The surface that this nanobody covered on the ribosomal silencing factor RsfS from Flavobacteriales consisted mostly of beta strands and neighbouring loops. It offered tryptophan, leucine and valine side chains, interspersed with acidic groups and exposed backbone. All structures and binding outcomes described here were computed, and none was measured in an experiment.

Target sequence: MTLKDTIVEGYLEGKAKDVICLDLRNIDGAVSDFFIIAHGDSATHVEGINRSIYKKCVNALNEKPWHEEGKGNSEWILMDYVNVVAHIFYKEKRGFYNIEDLWGDAPREEFNITENA

Starting nanobody sequence: EVQLVESGGGLVQPGGSLTLSCAASGFTVSDYLNAWYRQAPGKKRELVAWIPDDGSTRNMDSVKGRFTISRDNAKNSVYLQMNSLRAEDTAVYYCAKRMAYLGLLLILVRNYWGQGTLVTVSS

Predicted complex (target, then binder):
Amino acid sequence: MTLKDTIVEGYLEGKAKDVICLDLRNIDGAVSDFFIIAHGDSATHVEGINRSIYKKCVNALNEKPWHEEGKGNSEWILMDYVNVVAHIFYKEKRGFYNIEDLWGDAPREEFNITENA
Amino acid sequence: EVQLVESGGGLVQPGGSLTLSCAASGFTVSDYLNAWYRQAPGKKRELVAWIPDDGSTRNMDSVKGRFTISRDNAKNSVYLQMNSLRAEDTAVYYCAKRMAYLGLLLILVRNYWGQGTLVTVSS
């Protein structure tokens, strides 16, 4: 199971909302192969998604992010795994930054498993 | 002004070994993440191995156990030791410099690439 797929599982286990993956491999200047983006409904939820991703990657692959940003501010947590960057937003900040539109030419995949949306 | 110059590519037999070198200028290799990528004919470029500023190395699964990335800070150089080479390792190998994506704003962080060195694994 790839790092990308494992991170997605971490999002879904953390009940992340509107999980998408952007494939950046054909975009000149892109720093990673994939961005994965989702949101949580509260600061606690965003933190829970972050922990879920971290634990899943360590347990399944023994992989840790190279850098993390925003953990003290649960409005945008970023986990940089080098070839994949995981973005976790507080729901109201996701639209404000709108990084998905910045990369709107990238092929995208949606993973919305919402048992009780 | 950032430059990365790869060398050490060549023709080797299956099971053989090569060491690739990447001489860096315009930056200090120990301050950044350095990586080796490869691109085989007709395929997308793929990450092979990386070494961050703290020196804890990673290999992708396709080369795990066979390739080792390393760094010599005194020579400002990055290396890829390739062992147990297979035909599918045939590719142009690129050295790259990357900053962590620290932009809580939408700022692009560019990879800097060398010109590449060709590795051919053939009988």

Residues are numbered sequentially along each chain, without an antibody numbering scheme. In the starting design, which served as the first lead, binder L33, W50, P52 and A100 gathered around target W66. Binder R98 formed a salt bridge with target D80 and hydrogen bonds to the backbone of target V31 and V82.

In the L33->Q mutant, the predicted interaction with the target was greatly weakened. The leucine, in CDR1, had rested against target W66 and V82, whereas with glutamine the binder could not be placed reliably. A polar amide was probably a poor partner for these two nonpolar side chains, and the edit was not kept.

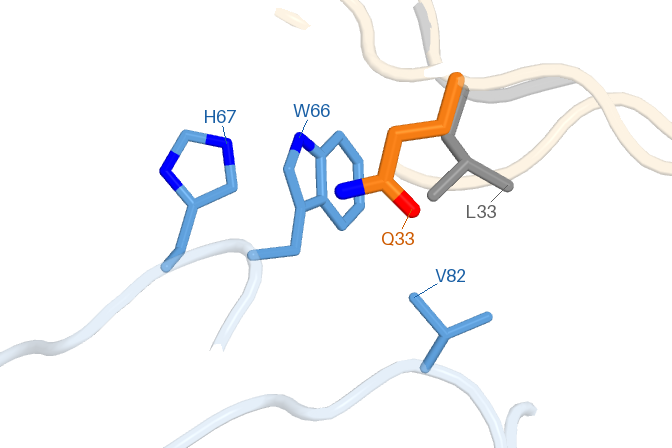
L33->Q laid onto the earlier pose near target W66, H67 and V82, with the old side chain gray, the new one orange and target residues blue. Each close-up shows one of several predicted models, with close polar atoms joined by dashes; a bond that most other predictions lack is treated as absent in the text.

The short version for N111->Q: likely no change in binding. This CDR3 asparagine had only grazed target A30 and V31. The longer glutamine lay against V31 and hydrogen-bonded to the backbone of A30, while its own backbone bonded to that of target G29. These added contacts brought no evident benefit, so the current lead stayed.

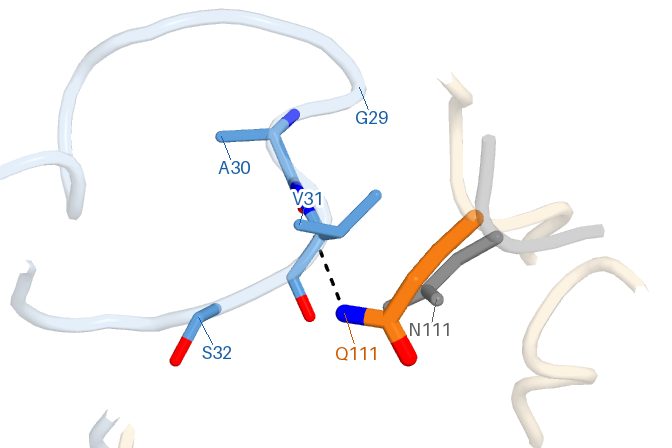
N111->Q with target G29, A30, V31 and S32.

Computationally, the binder carrying W50->D/L106->G bound favorably compared with the current lead. In CDR2, the tryptophan had covered target W66 and V82, while the small aspartate just reached V82. In CDR3, the leucine had lacked a steady partner, and the glycine brushed target W76.

The binder also shifted. Its D54 gained a salt bridge with target K64, and its R58 gained hydrogen bonds to target N83 and the backbone of Y81, while binder P52 and L104 left target W66 and W76, respectively. The new polar bonds may have outweighed the lost packing, though this mutant could not separate the two edits. Both were carried forward.

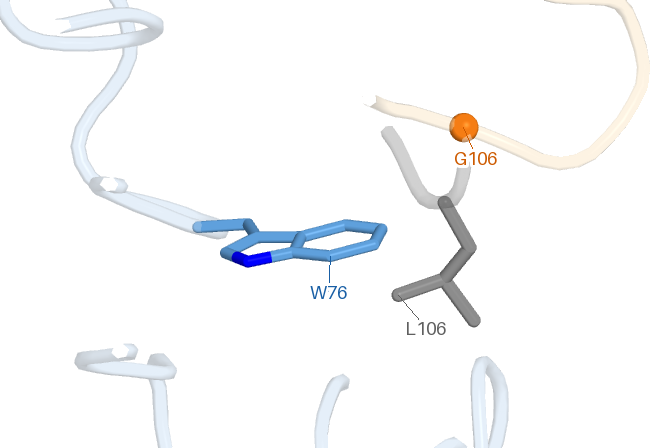
L106->G beside target W76, with the old binder laid onto the new pose.

R98->G/M99->P, when placed in the current lead, shifted predicted binding very unfavorably. In CDR3, the arginine had paired with target D80, hydrogen-bonded to S32 and the backbone of V31 and V82, and leaned on W66. The methionine had hardly met target W66. Glycine removed a richly connected side chain, and proline may have distorted the loop, so either could explain why no dependable pose emerged. The pair was dropped.

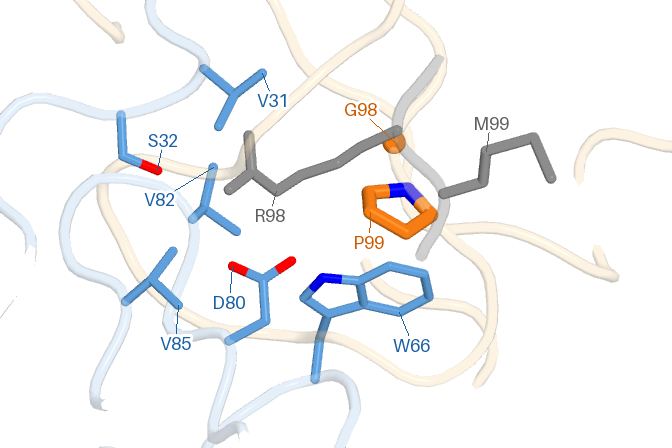
R98->G/M99->P laid onto the earlier pose, with target V31, S32, W66, D80, V82 and V85.

Computed for S56->N: tighter binding to the target. The CDR2 serine had skimmed target K64, and the asparagine held no lasting contact, although binder P52 returned to target W66. Any benefit was presumably indirect, perhaps through the shape of the loop. This mutant became the current lead.

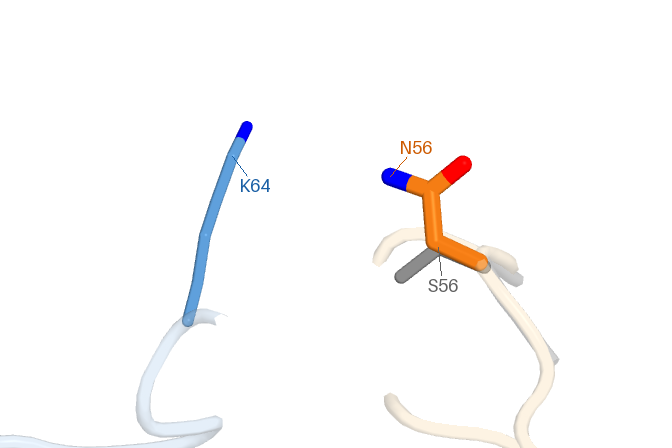
S56->N with target K64.

In the L33->I/N111->Q mutant, the modelled interaction was severely weakened. Binder L33 had been seated on target W66 and V82, and binder N111 at the edge of target V31. With no trustworthy pose for the mutant, the contacts could not show which edit was responsible, and neither was retained.

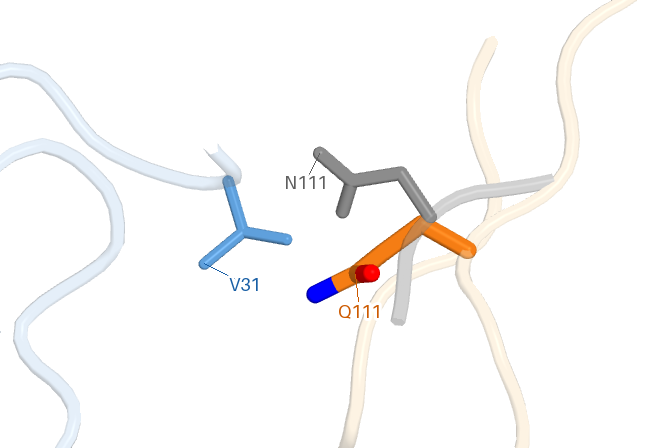
N111->Q near target V31, with the mutant laid onto the earlier pose.

The short version for D50->W: likely worse binding. Where the aspartate had scarcely reached target V82, the restored tryptophan pressed on V82 and N83. Some contacts appeared elsewhere, but binder L47 left target V82, binder P52 left target W66, and binder R58 lost its bond to the backbone of target Y81. The large ring may have won its place at its neighbours' expense in this background. Aspartate stayed.

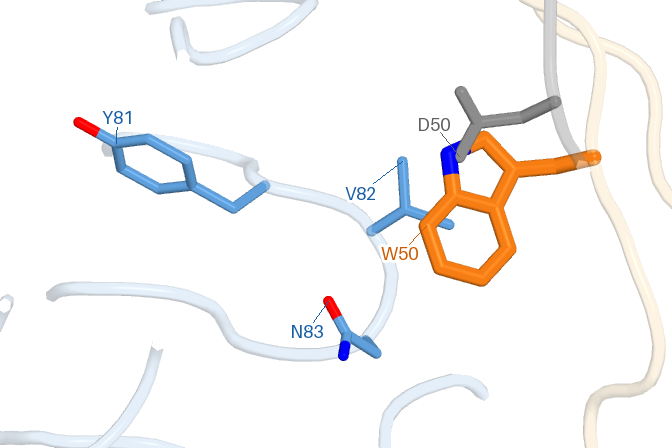
D50->W with target Y81, V82 and N83.

Computationally, the binder carrying N111->Q alone bound much less favorably than the current lead. Both side chains made only glancing contact with target V31, but other CDR3 contacts suffered: R98 lost its packing against target D80, A100 its backbone hydrogen bond to target H67, and V109 its contact with target L78. Binder K44 also approached the like-charged target R25. An edit that had been neutral in the starting design seemed to unsettle the loop here, and it was set aside.

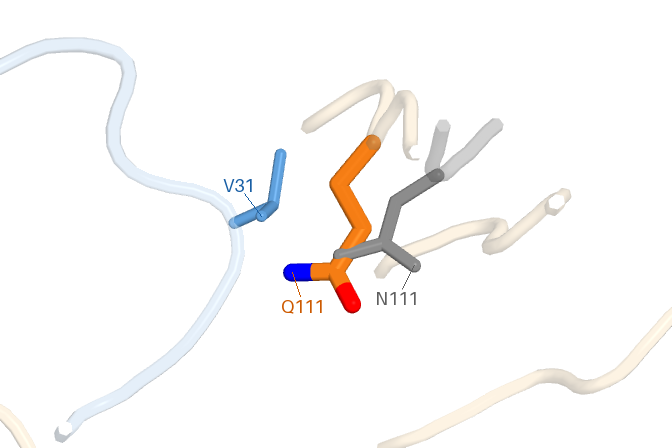
N111->Q beside target V31.

L33->I, placed by itself in the current lead, shifted predicted binding sharply for the worse. The leucine's packing against target W66 and V82 gave way to a complex too uncertain to interpret. Isoleucine is equally large and similarly nonpolar but branches closer to the backbone, which suggested that shape mattered here as well as hydrophobicity. Leucine remained.

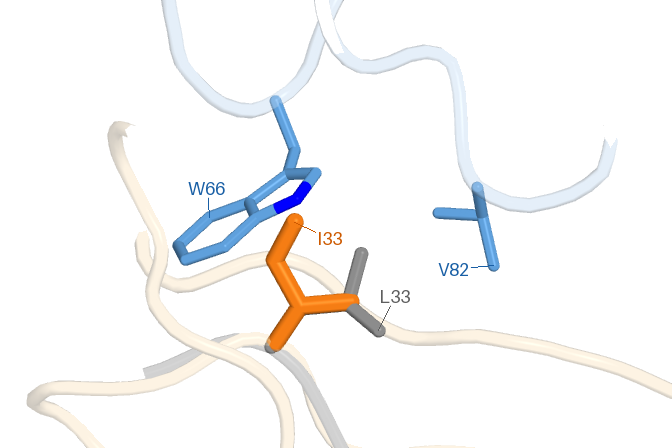
L33->I laid onto the earlier pose, with target W66 and V82.

Computed for I107->T: far weaker binding. This CDR3 isoleucine had spanned target E69, W76 and L78 on the strands, whereas threonine met target H87 in a shifted pose. Binder L47, R98 and A100 each lost a contact, and a new salt bridge from binder K44 to target D23 did not compensate. The smaller, more polar side chain was probably unable to hold the largely nonpolar patch, and the current lead was unchanged.

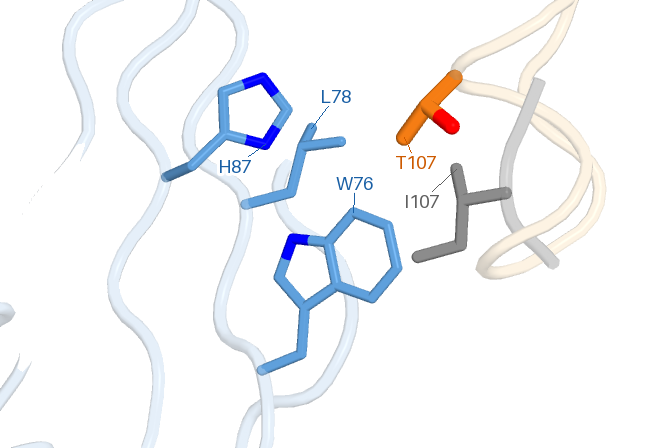
I107->T with target W76, L78 and H87, the old binder laid onto the new pose.

In the A100->V mutant, the predicted interaction with the target was strengthened. The CDR3 alanine had touched target H67 and made a backbone hydrogen bond to it. Valine lacked that bond but reached target W66 and D80 as well as H67. Its two extra carbons plausibly filled space over the strands, and the edit joined the current lead.

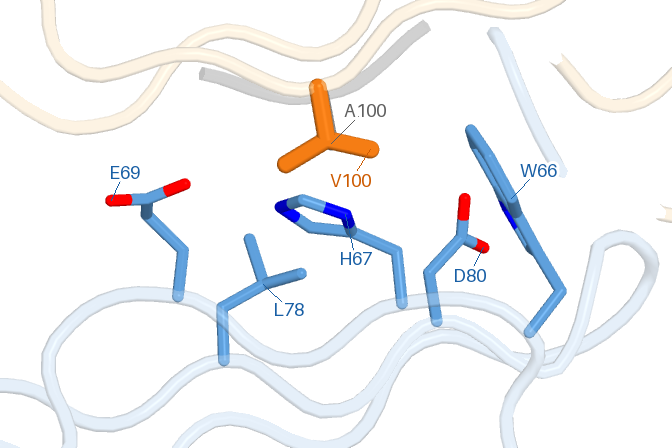
A100->V with target W66, H67, E69, L78 and D80.

The short version for L33->I in this new background: likely much worse binding. Leucine had still been lying against target W66 and V82, and isoleucine again yielded no credible placement. Valine at binder position 100 had apparently not relaxed the need for the leucine's shape, so the edit was discarded.

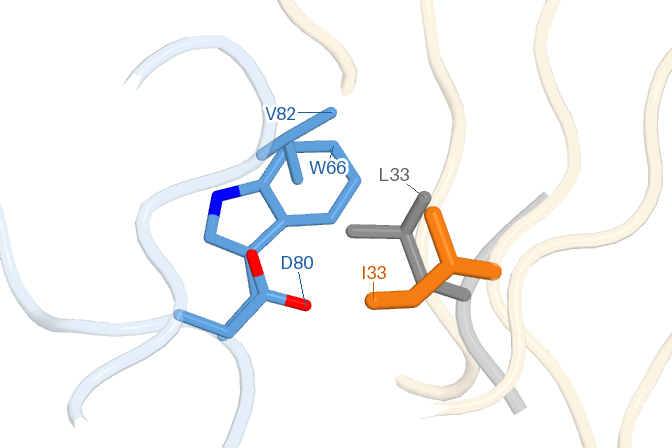
L33->I with target W66, D80 and V82.

Computationally, the binder carrying L33->Y/M99->P bound far less favorably than the current lead. The edits replaced a close partner of target W66 and V82 and a marginal neighbour of W66, and the resulting pose was unreliable. Tyrosine's bulk, proline's constraint on the CDR3 backbone, or both could have been responsible. Neither was carried forward.

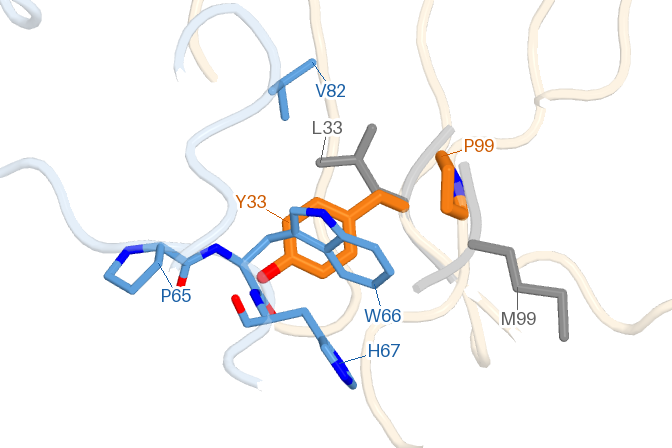
L33->Y/M99->P laid onto the earlier pose, with target P65, W66, H67 and V82.

N111->Q, when placed in the current lead with its V100, left predicted binding about where it was. Like asparagine, glutamine only brushed target V31, now along with V82, and binder D53 settled against target W66. The earlier losses along CDR3 did not recur, a sign that this edit's effect depended on the surrounding sequence. Asparagine was kept.

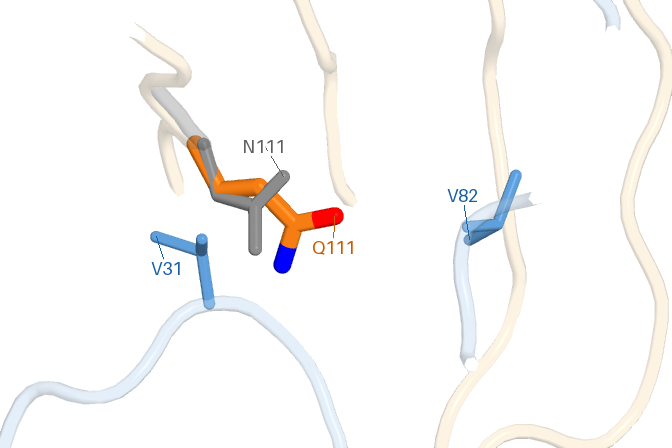
N111->Q with target V31 and V82.

Computed for L33->Y alone: weaker binding to the target. Tyrosine kept the leucine's contacts with target W66 and V82. However, binder L47 came away from target V82 and N83, and binder R58 lost its bond to the backbone of target Y81, while binder K44 gained a salt bridge with target D33. The larger ring seemed to fit only by disturbing the grip on the adjacent target loop. The current lead stood.

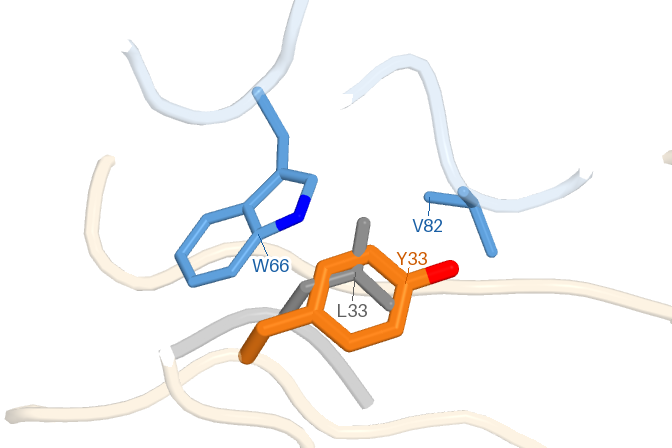
L33->Y with target W66 and V82.

In the D50->W/N111->Q mutant, the modelled interaction was roughly preserved. Tryptophan replaced the aspartate's faint contact with packing against target W66 and V82, while glutamine stayed at the fringe of target V31. Binder R58 lost its bond to the backbone of target Y81, and binder R98 its packing against target D80. Gains and losses may have cancelled, and the edits were not adopted.

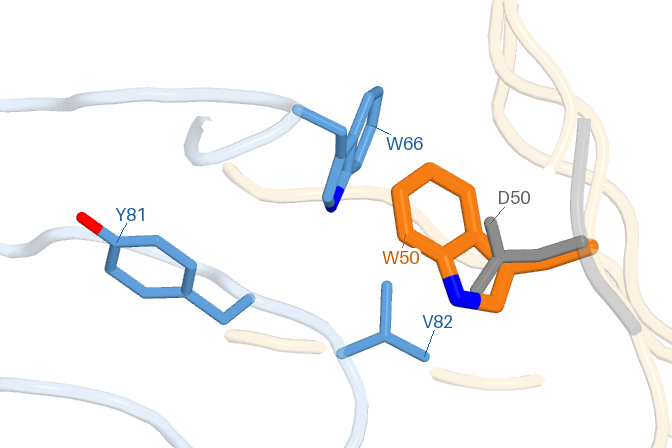
D50->W with target W66, Y81 and V82.

The best design overall carried W50->D/S56->N/A100->V/L106->G. It was predicted to bind far better than the start, with a confidently modelled interface.

Final nanobody sequence: EVQLVESGGGLVQPGGSLTLSCAASGFTVSDYLNAWYRQAPGKKRELVADIPDDGNTRNMDSVKGRFTISRDNAKNSVYLQMNSLRAEDTAVYYCAKRMVYLGLLGILVRNYWGQGTLVTVSS

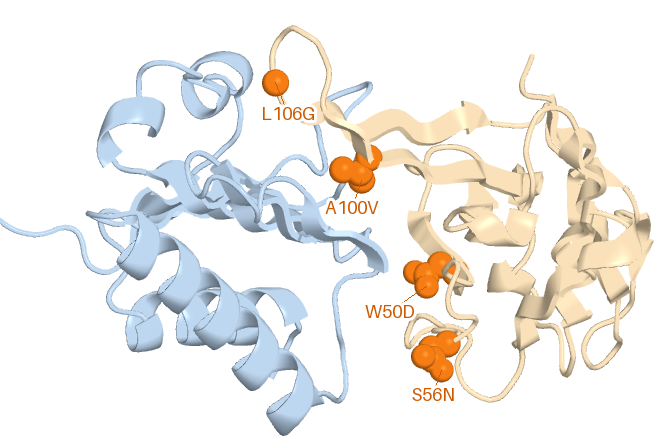
The whole final complex, with the target pale blue, the binder pale orange and the side chains that differ from the start as orange spheres.

Taken together, the predictions favored a binder that laid well-fitted aliphatic side chains on this target: leucine at 33 against target W66 and V82, valine at 100 against target W66, H67 and D80, and isoleucine at 107 across target E69, W76 and L78. Two binder arginines supplied polar links, although neither was edited alone. R98 engaged target D80, S32 and nearby backbone, while R58 engaged target E63, Y81 and N83. Around this core, the favored combination had aspartate at 50, asparagine at 56 and glycine at 106, the last never assessed separately.

The binder edits to avoid, by these predictions, were glutamine, isoleucine or tyrosine at 33, threonine at 107, and glycine at 98 together with proline at 99. Tryptophan at 50 and glutamine at 111 were neutral at best and harmful in some backgrounds, so extra bulk there was no advantage even when it added contacts.